Student: The target is a sulfurtransferase from Gammaproteobacteria. Its site combines helices rich in histidines and charged residues with loops carrying hydrophobic side chains.

The target sequence is: METATIEDVVFDEYGFLANPGAWDRELAESIAGDLGIERLTEDHWRLIDYVREHWQRCRAIHPAQQICRHFGLDKKCVWRLFVGPLELWKVAGLPYPGTEAYTYMENEDPLSPPFPHALTGFTGSSPPGSPGHGRST

The starting minibinder, 87 residues long, is: GLSKEDAQAVLDEMKELFRPYLPPPEYDIDEILANLEEEKAFHRRVTKDAPNPGDPDDLEVQKQLAKDVIMMMYIQYLEAQRQAAQQ

Co-folded model of the target and the binder:
Amino acid sequence: METATIEDVVFDEYGFLANPGAWDRELAESIAGDLGIERLTEDHWRLIDYVREHWQRCRAIHPAQQICRHFGLDKKCVWRLFVGPLELWKVAGLPYPGTEAYTYMENEDPLSPPFPHALTGFTGSSPPGSPGHGRST
Amino acid sequence: GLSKEDAQAVLDEMKELFRPYLPPPEYDIDEILANLEEEKAFHRRVTKDAPNPGDPDDLEVQKQLAKDVIMMMYIQYLEAQRQAAQQ
Repeated sequence: METATIEDVVFDEYGFLANPGAWDRELAESIAGDLGIERLTEDHWRLIDYVREHWQRCRAIHPAQQICRHFGLDKKCVWRLFVGPLELWKVAGLPYPGTEAYTYMENEDPLSPPFPHALTGFTGSSPPGSPGHGRST
Repeated sequence: GLSKEDAQAVLDEMKELFRPYLPPPEYDIDEILANLEEEKAFHRRVTKDAPNPGDPDDLEVQKQLAKDVIMMMYIQYLEAQRQAAQQ
């Protein structure tokens, strides 16, 4: 009996691929198109392959700014190429990474240090330099 | 590679950044350094054909990679704590 390998494409409620074996480059291009990414260039594929291999090895997300540095790209490259870290994750066909990792990717800021001030940029307290702190001018 | 002294300094800096959140567990410097070497090896492999790759042996690159390692470990720790609280 000759059978093609067929895996159902299943997305969870957040839009992440639930069955990792269904992923291939054609699916990645389809997901990217749905997200408004016109074409997956060589730099796109480098970042996609990076996050897929990293997740397979470590089961951890990697700060998006630092992925860019690995390839000598500008620190905003993930936001420029993929809209943001969540979109890169979806195009890479990776599963929901857990609430903490999801929250980090959702809130990572390309203009700030990769952690926690970007993640907690809503401290609301009076950091040095707030209007009430009295930075001299 | 990155010295234990430099790795400890990076860890101390990261622990200060974690202060408003859940206290991190005690991280083993040797584990951090081992993960750093794995990240450097991964970096060399995946950037082999990149037009302008970073140098994983540069001191500032290694410090940043160590921060990334600690960040990844901390996010995993937070997720494990969430899952434990749900059980």

How do they fit together?

Tutor: Every structure and outcome here is computed, and nothing is measured. Binder helix 2 lies along target Tyr50, His54, Arg57 and His70. Helix 3 runs from target Gln66 past Ile61 to Glu100, while helix 1 meets target Phe115 and Pro116.

Student: Each step mutates the best design so far. What does D68N do in binder helix 3?

Tutor: It is predicted to be harmful. Binder Asp68 rests against target His62 and Gln66, and asparagine keeps both while adding target Pro63. The two side chains have similar shapes, so the negative charge may be what matters beside the histidine. Aspartate stays.

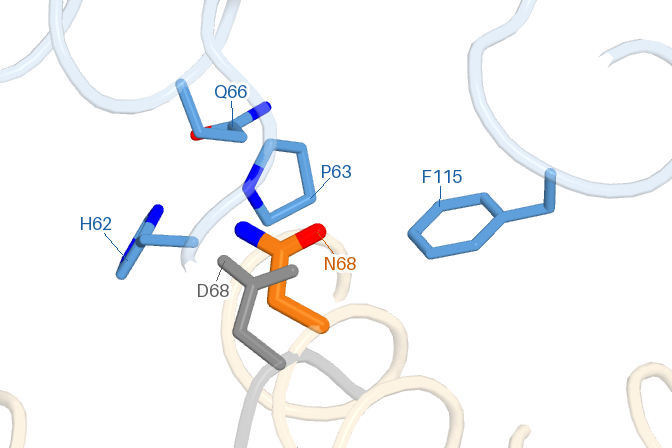
D68N beside target His62, Pro63 and Gln66, with the old side chain gray, the new one orange and target residues blue. Throughout, dashed lines are the polar contacts of just the one model drawn; the text goes by what most predictions agree on, which may be fewer bonds.

Student: And R82K, near the end of that helix?

Tutor: That is inferior by the score and is dropped. Like arginine, lysine touches target Thr99 and forms a salt bridge with target Glu100, so the contacts don't explain the loss.

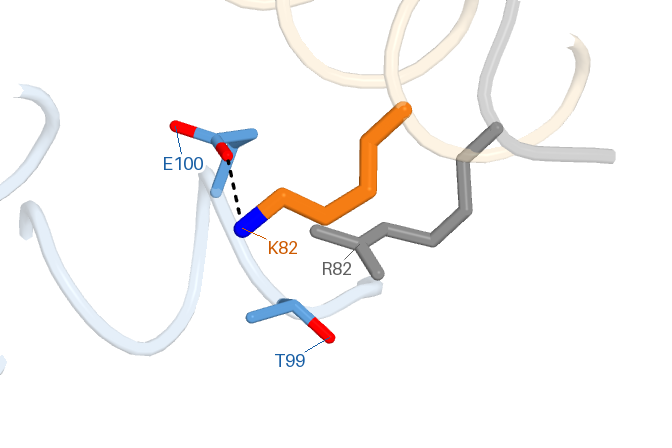
R82K with target Thr99 and Glu100.

Student: What about N52G+D68W?

Tutor: The pair is predicted to be very harmful. Beforehand, binder loop residue Asn52 shares a backbone hydrogen bond with target Gly72; afterward, the binder has no reliable placement. Glycine may loosen the loop, or tryptophan may crowd target His62 and Gln66, but the effects can't be separated.

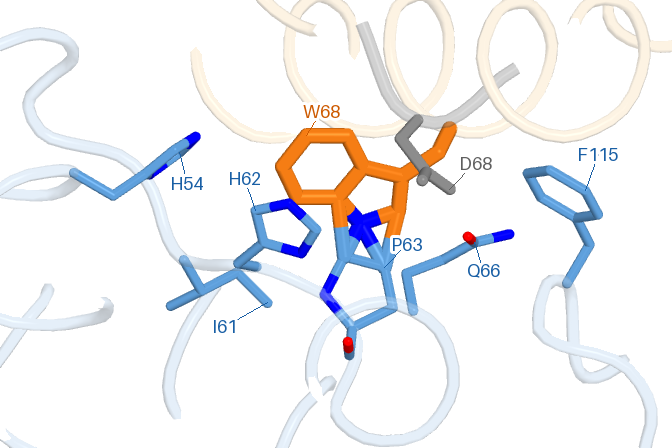
D68W near target His62, Pro63 and Gln66.

Student: How does V46A+Q76K fare?

Tutor: It is superior by the score, and both mutations carry forward. In binder helix 2, alanine keeps valine's contact with target Tyr50. In helix 3, binder Gln76 hydrogen-bonds to the backbone of target Cys58 and Arg59, whereas lysine keeps the Cys58 bond and leans on target Ala60. Its amine plausibly suits an exposed carbonyl at the end of a target helix, though neither mutation can take sole credit.

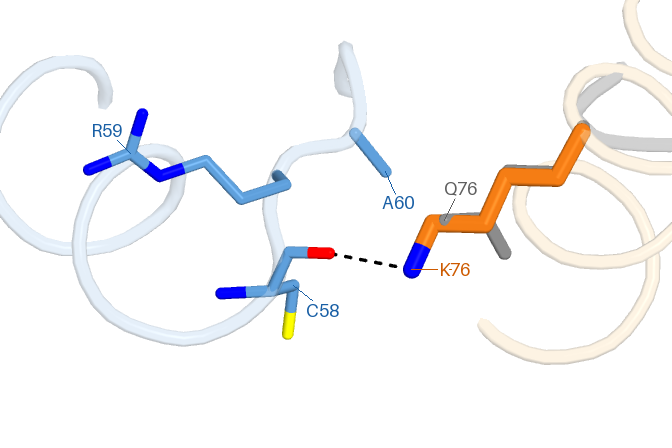
Q76K by target Cys58, Arg59 and Ala60, with the old binder overlaid on the new pose.

Student: What happens with E39Q in helix 2?

Tutor: The result is far inferior by the score. Binder Glu39 hydrogen-bonds to target His54 and forms a salt bridge with target Arg57. With glutamine, the binder's position becomes uncertain. An amide can still hydrogen-bond, which suggests that the missing charge is the problem.

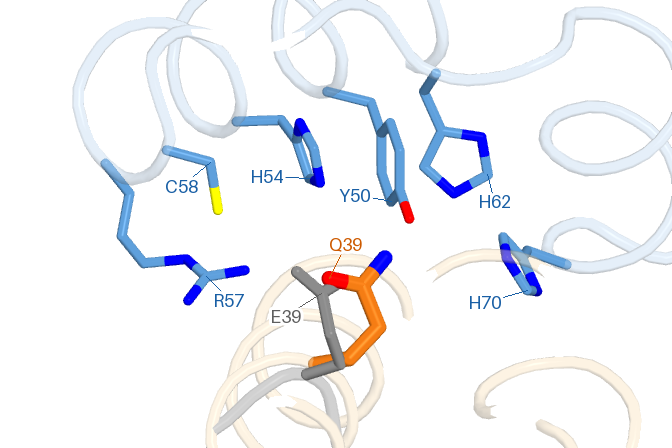
E39Q overlaid on the earlier pose, near target His54, Arg57 and His62.

Student: And D68K?

Tutor: This is predicted to be very harmful. Aspartate's fit against target His62 and Gln66 gives way to a complex too uncertain to interpret. Lysine is longer and reverses the charge, so the result fits a preference for a short acid.

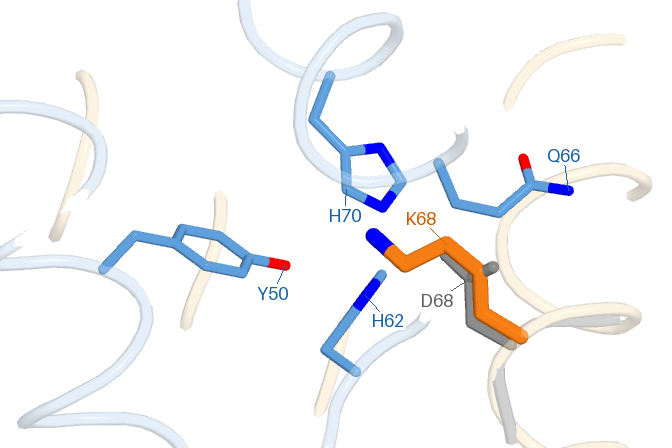
D68K overlaid on the earlier pose, near target His62, Gln66 and His70.

Student: What does D68L do there?

Tutor: It is inferior by the score. Leucine keeps target His62 but trades Gln66 for Pro63. Elsewhere, the binder gains contacts with target Phe115 and Leu119 and loses some with Pro116 and Phe122. Hydrophobic packing apparently doesn't replace what aspartate offers this polar patch.

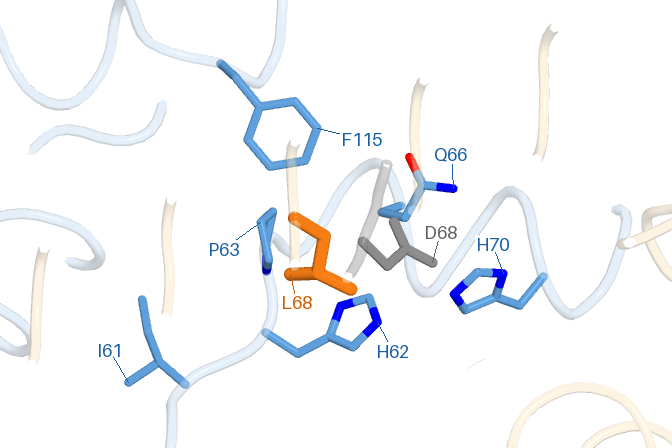
D68L among target His62, Pro63 and Gln66.

Student: How about E39Y+A50G?

Tutor: That step is predicted to be harmful, and the binder docks differently. Binder Tyr39 hydrogen-bonds to the backbone of target Ile61, replacing glutamate's links to His54 and Arg57. Binder loop residue Ala50 sits against target Phe71, but glycine only grazes target Tyr96, Pro97 and Gly98. Either mutation could drive the shift.

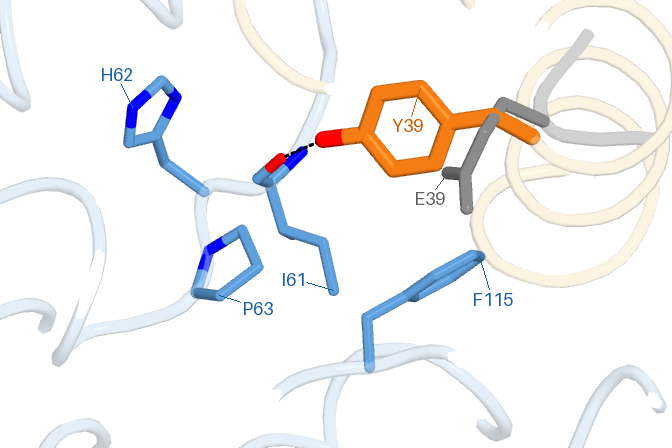
E39Y near target Ile61, His62 and Pro63, with the old binder overlaid on the new pose.

Student: What comes of M72S+Q81V, both in helix 3?

Tutor: By the score, it is far inferior. Binder Met72 nestles among target His54, Ala60, Ile61 and His62, and binder Gln81 touches target Phe122. The variant has no dependable docking. Small, polar serine may leave a gap where methionine sits, although valine could contribute too.

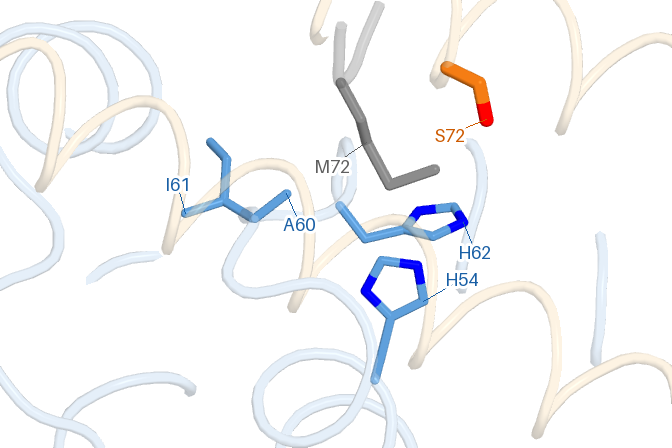
M72S overlaid on the earlier pose, with target His54, Ala60, Ile61 and His62.

Student: And P53A, in the loop after helix 2?

Tutor: It is predicted to be helpful and joins the best design so far. Proline just brushes target His70, while alanine lightly meets target His70, Phe71 and Gly72. Binder Asn52 gains packing against Gly72, and binder Gln64 loses its packing against target Gln66. With such faint direct contacts, the benefit may come from freeing the loop of proline's rigid ring.

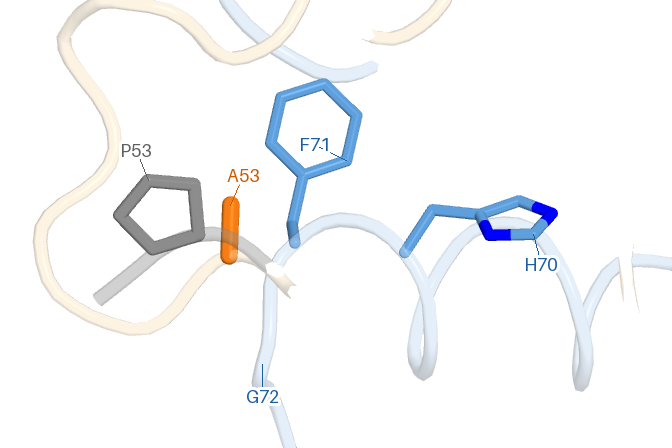
P53A beside target His70, Phe71 and Gly72.

Student: What about A46L+Q81K?

Tutor: The combination is inferior by the score. Leucine reaches beyond alanine's partner, target Tyr50, to target Asp49 and Glu53. Binder Lys81 loses glutamine's contact with target Phe122 and finds no lasting replacement. The cost could lie in that loss or in pressing a greasy side chain against two acids.

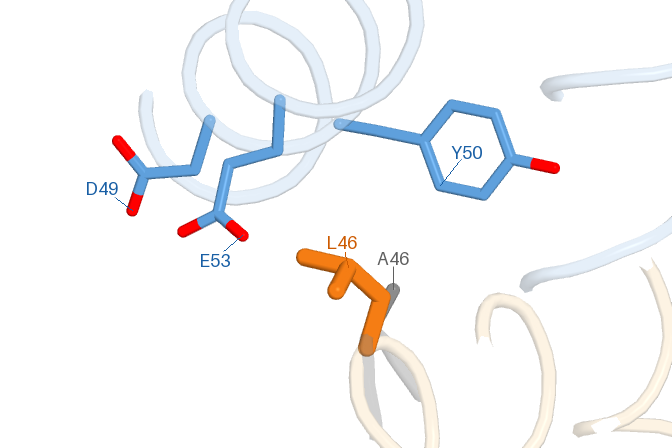
A46L with target Asp49, Tyr50 and Glu53.

Student: How does M71F in helix 3 do?

Tutor: It is far superior by the score and is kept. Methionine touches target Tyr104 and Phe115; phenylalanine holds both and adds target Ile61 and Pro63. Its broad, rigid ring probably fills this hydrophobic pocket better. Binder Glu39 also gains a hydrogen bond to target His62. Meanwhile, binder Met72 and Ile75 give up target Ile61, and Ile75 loses target Tyr104, as though the ring takes over their packing.

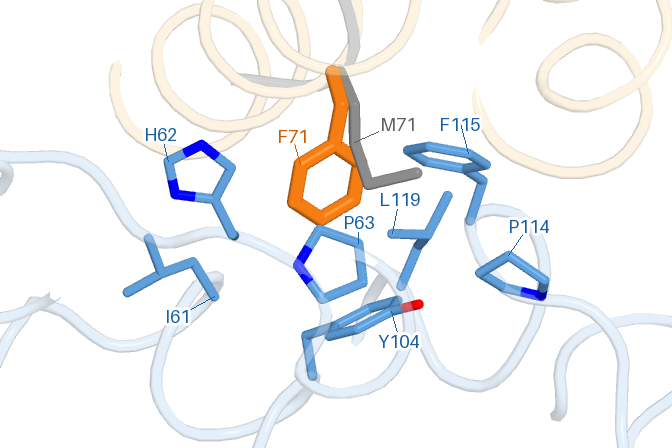
M71F among target Ile61, Pro63, Tyr104 and Phe115.

Student: What does E39Y+A53P give?

Tutor: This pair is predicted to be very harmful. Binder Glu39 now hydrogen-bonds to target His54 and His62, whereas tyrosine bonds to target Tyr50 and His62 and rests against both histidines. Proline loses alanine's light touch on target Phe71. Removing the charge and stiffening the loop may both hurt, as earlier steps suggest.

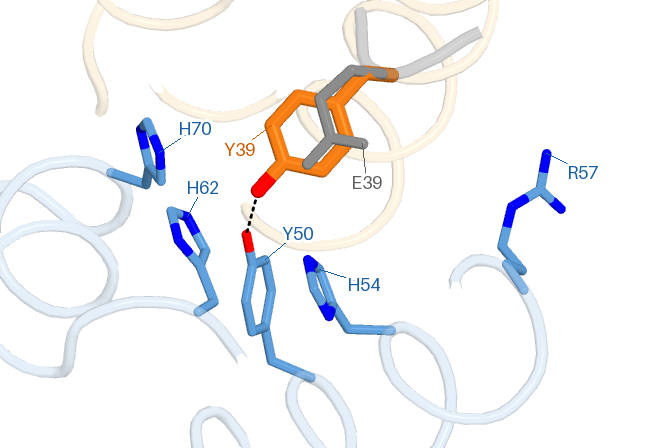
E39Y with target Tyr50, His54 and His62.

Student: And E79F in helix 3?

Tutor: It comes out far inferior by the score. Binder Glu79 hydrogen-bonds to the backbone of target Thr99 and Glu100, despite the latter's like charge. Phenylalanine touches target Ile61, Glu100, Ala101, Tyr104 and Phe122 but cannot make those bonds, and binder Gln64 and Asp68 lose theirs to target Gln66. Glutamate probably caps exposed backbone NH groups at the start of a target helix, a job that extra packing can't do.

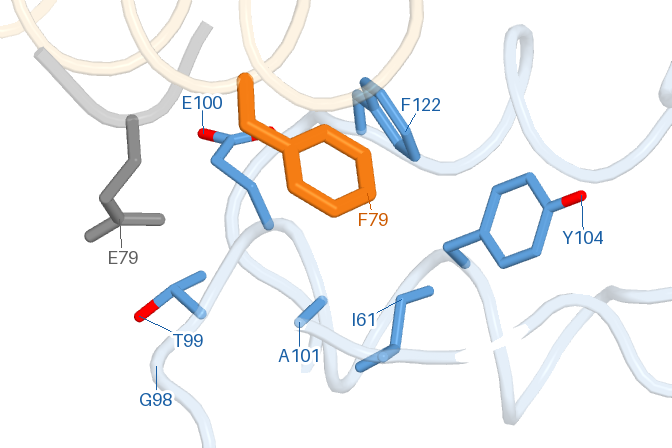
E79F near target Thr99, Glu100, Tyr104 and Phe122.

Student: What about Y21Q in helix 1?

Tutor: It is predicted to be harmless, about level with the best design so far, and isn't adopted. Binder Tyr21 hydrogen-bonds to the backbone of target Pro116 and lies against Pro116, Leu119 and Thr120. Glutamine makes no consistent contact, but binder Arg19 gains a salt bridge with target Glu100. That may compensate, or the tyrosine may contribute little.

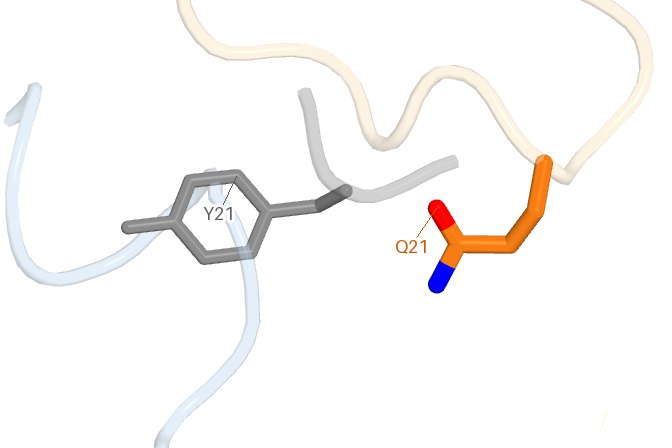
Y21Q, with the old binder overlaid on the new pose and no target residue close enough to draw.

Student: How does Q64R+M72A in helix 3 turn out?

Tutor: It is predicted to be very harmful. Binder Gln64 hydrogen-bonds to target Gln66 and touches Arg69, while binder Met72 contacts target His54 and Ala60. The variant can't be placed with confidence. Arginine may repel target Arg69, and alanine may leave a cavity.

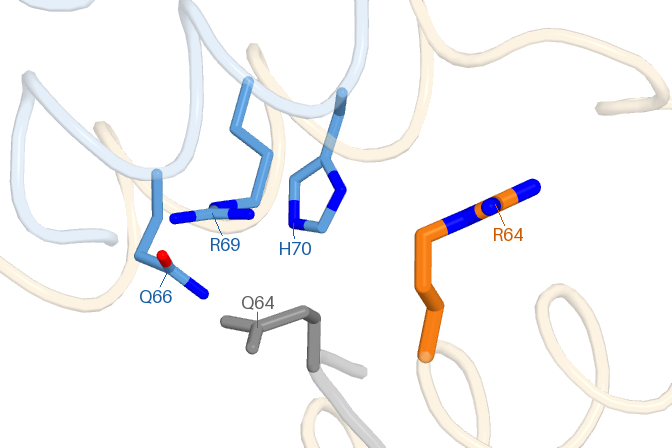
Q64R overlaid on the earlier pose, near target Gln66, Arg69 and His70.

Student: Which design is best overall?

Tutor: The one carrying V46A+P53A+M71F+Q76K. It is far superior to the start by the score, and its interface is predicted with confidence.

Its sequence is: GLSKEDAQAVLDEMKELFRPYLPPPEYDIDEILANLEEEKAFHRRATKDAPNAGDPDDLEVQKQLAKDVIFMMYIKYLEAQRQAAQQ

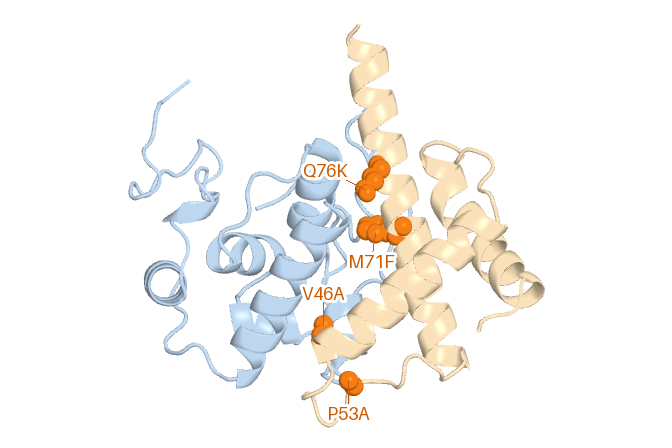
The final complex, with the target pale blue, the binder pale orange and side chains that differ from the start as orange spheres.

Student: So what does this target want from a binder?

Tutor: The predictions favor an aromatic ring at binder position 71, in the pocket formed by target Ile61, Pro63, Tyr104 and Phe115. They also favor three binder acids: Glu39 facing target His54 and His62, Asp68 beside target His62, Gln66 and His70, and Glu79 on the backbone of target Thr99 and Glu100.

Elsewhere on the binder, they prefer alanine to proline at 53 and arginine to lysine at 82. Ala46 and Lys76 are supported only as a pair. Met72 looks worth keeping, though it is never mutated alone, while Tyr21 appears replaceable.

They disfavor neutralizing or reversing those acids, or trading them for hydrophobic bulk, even when the new side chain touches more of the target.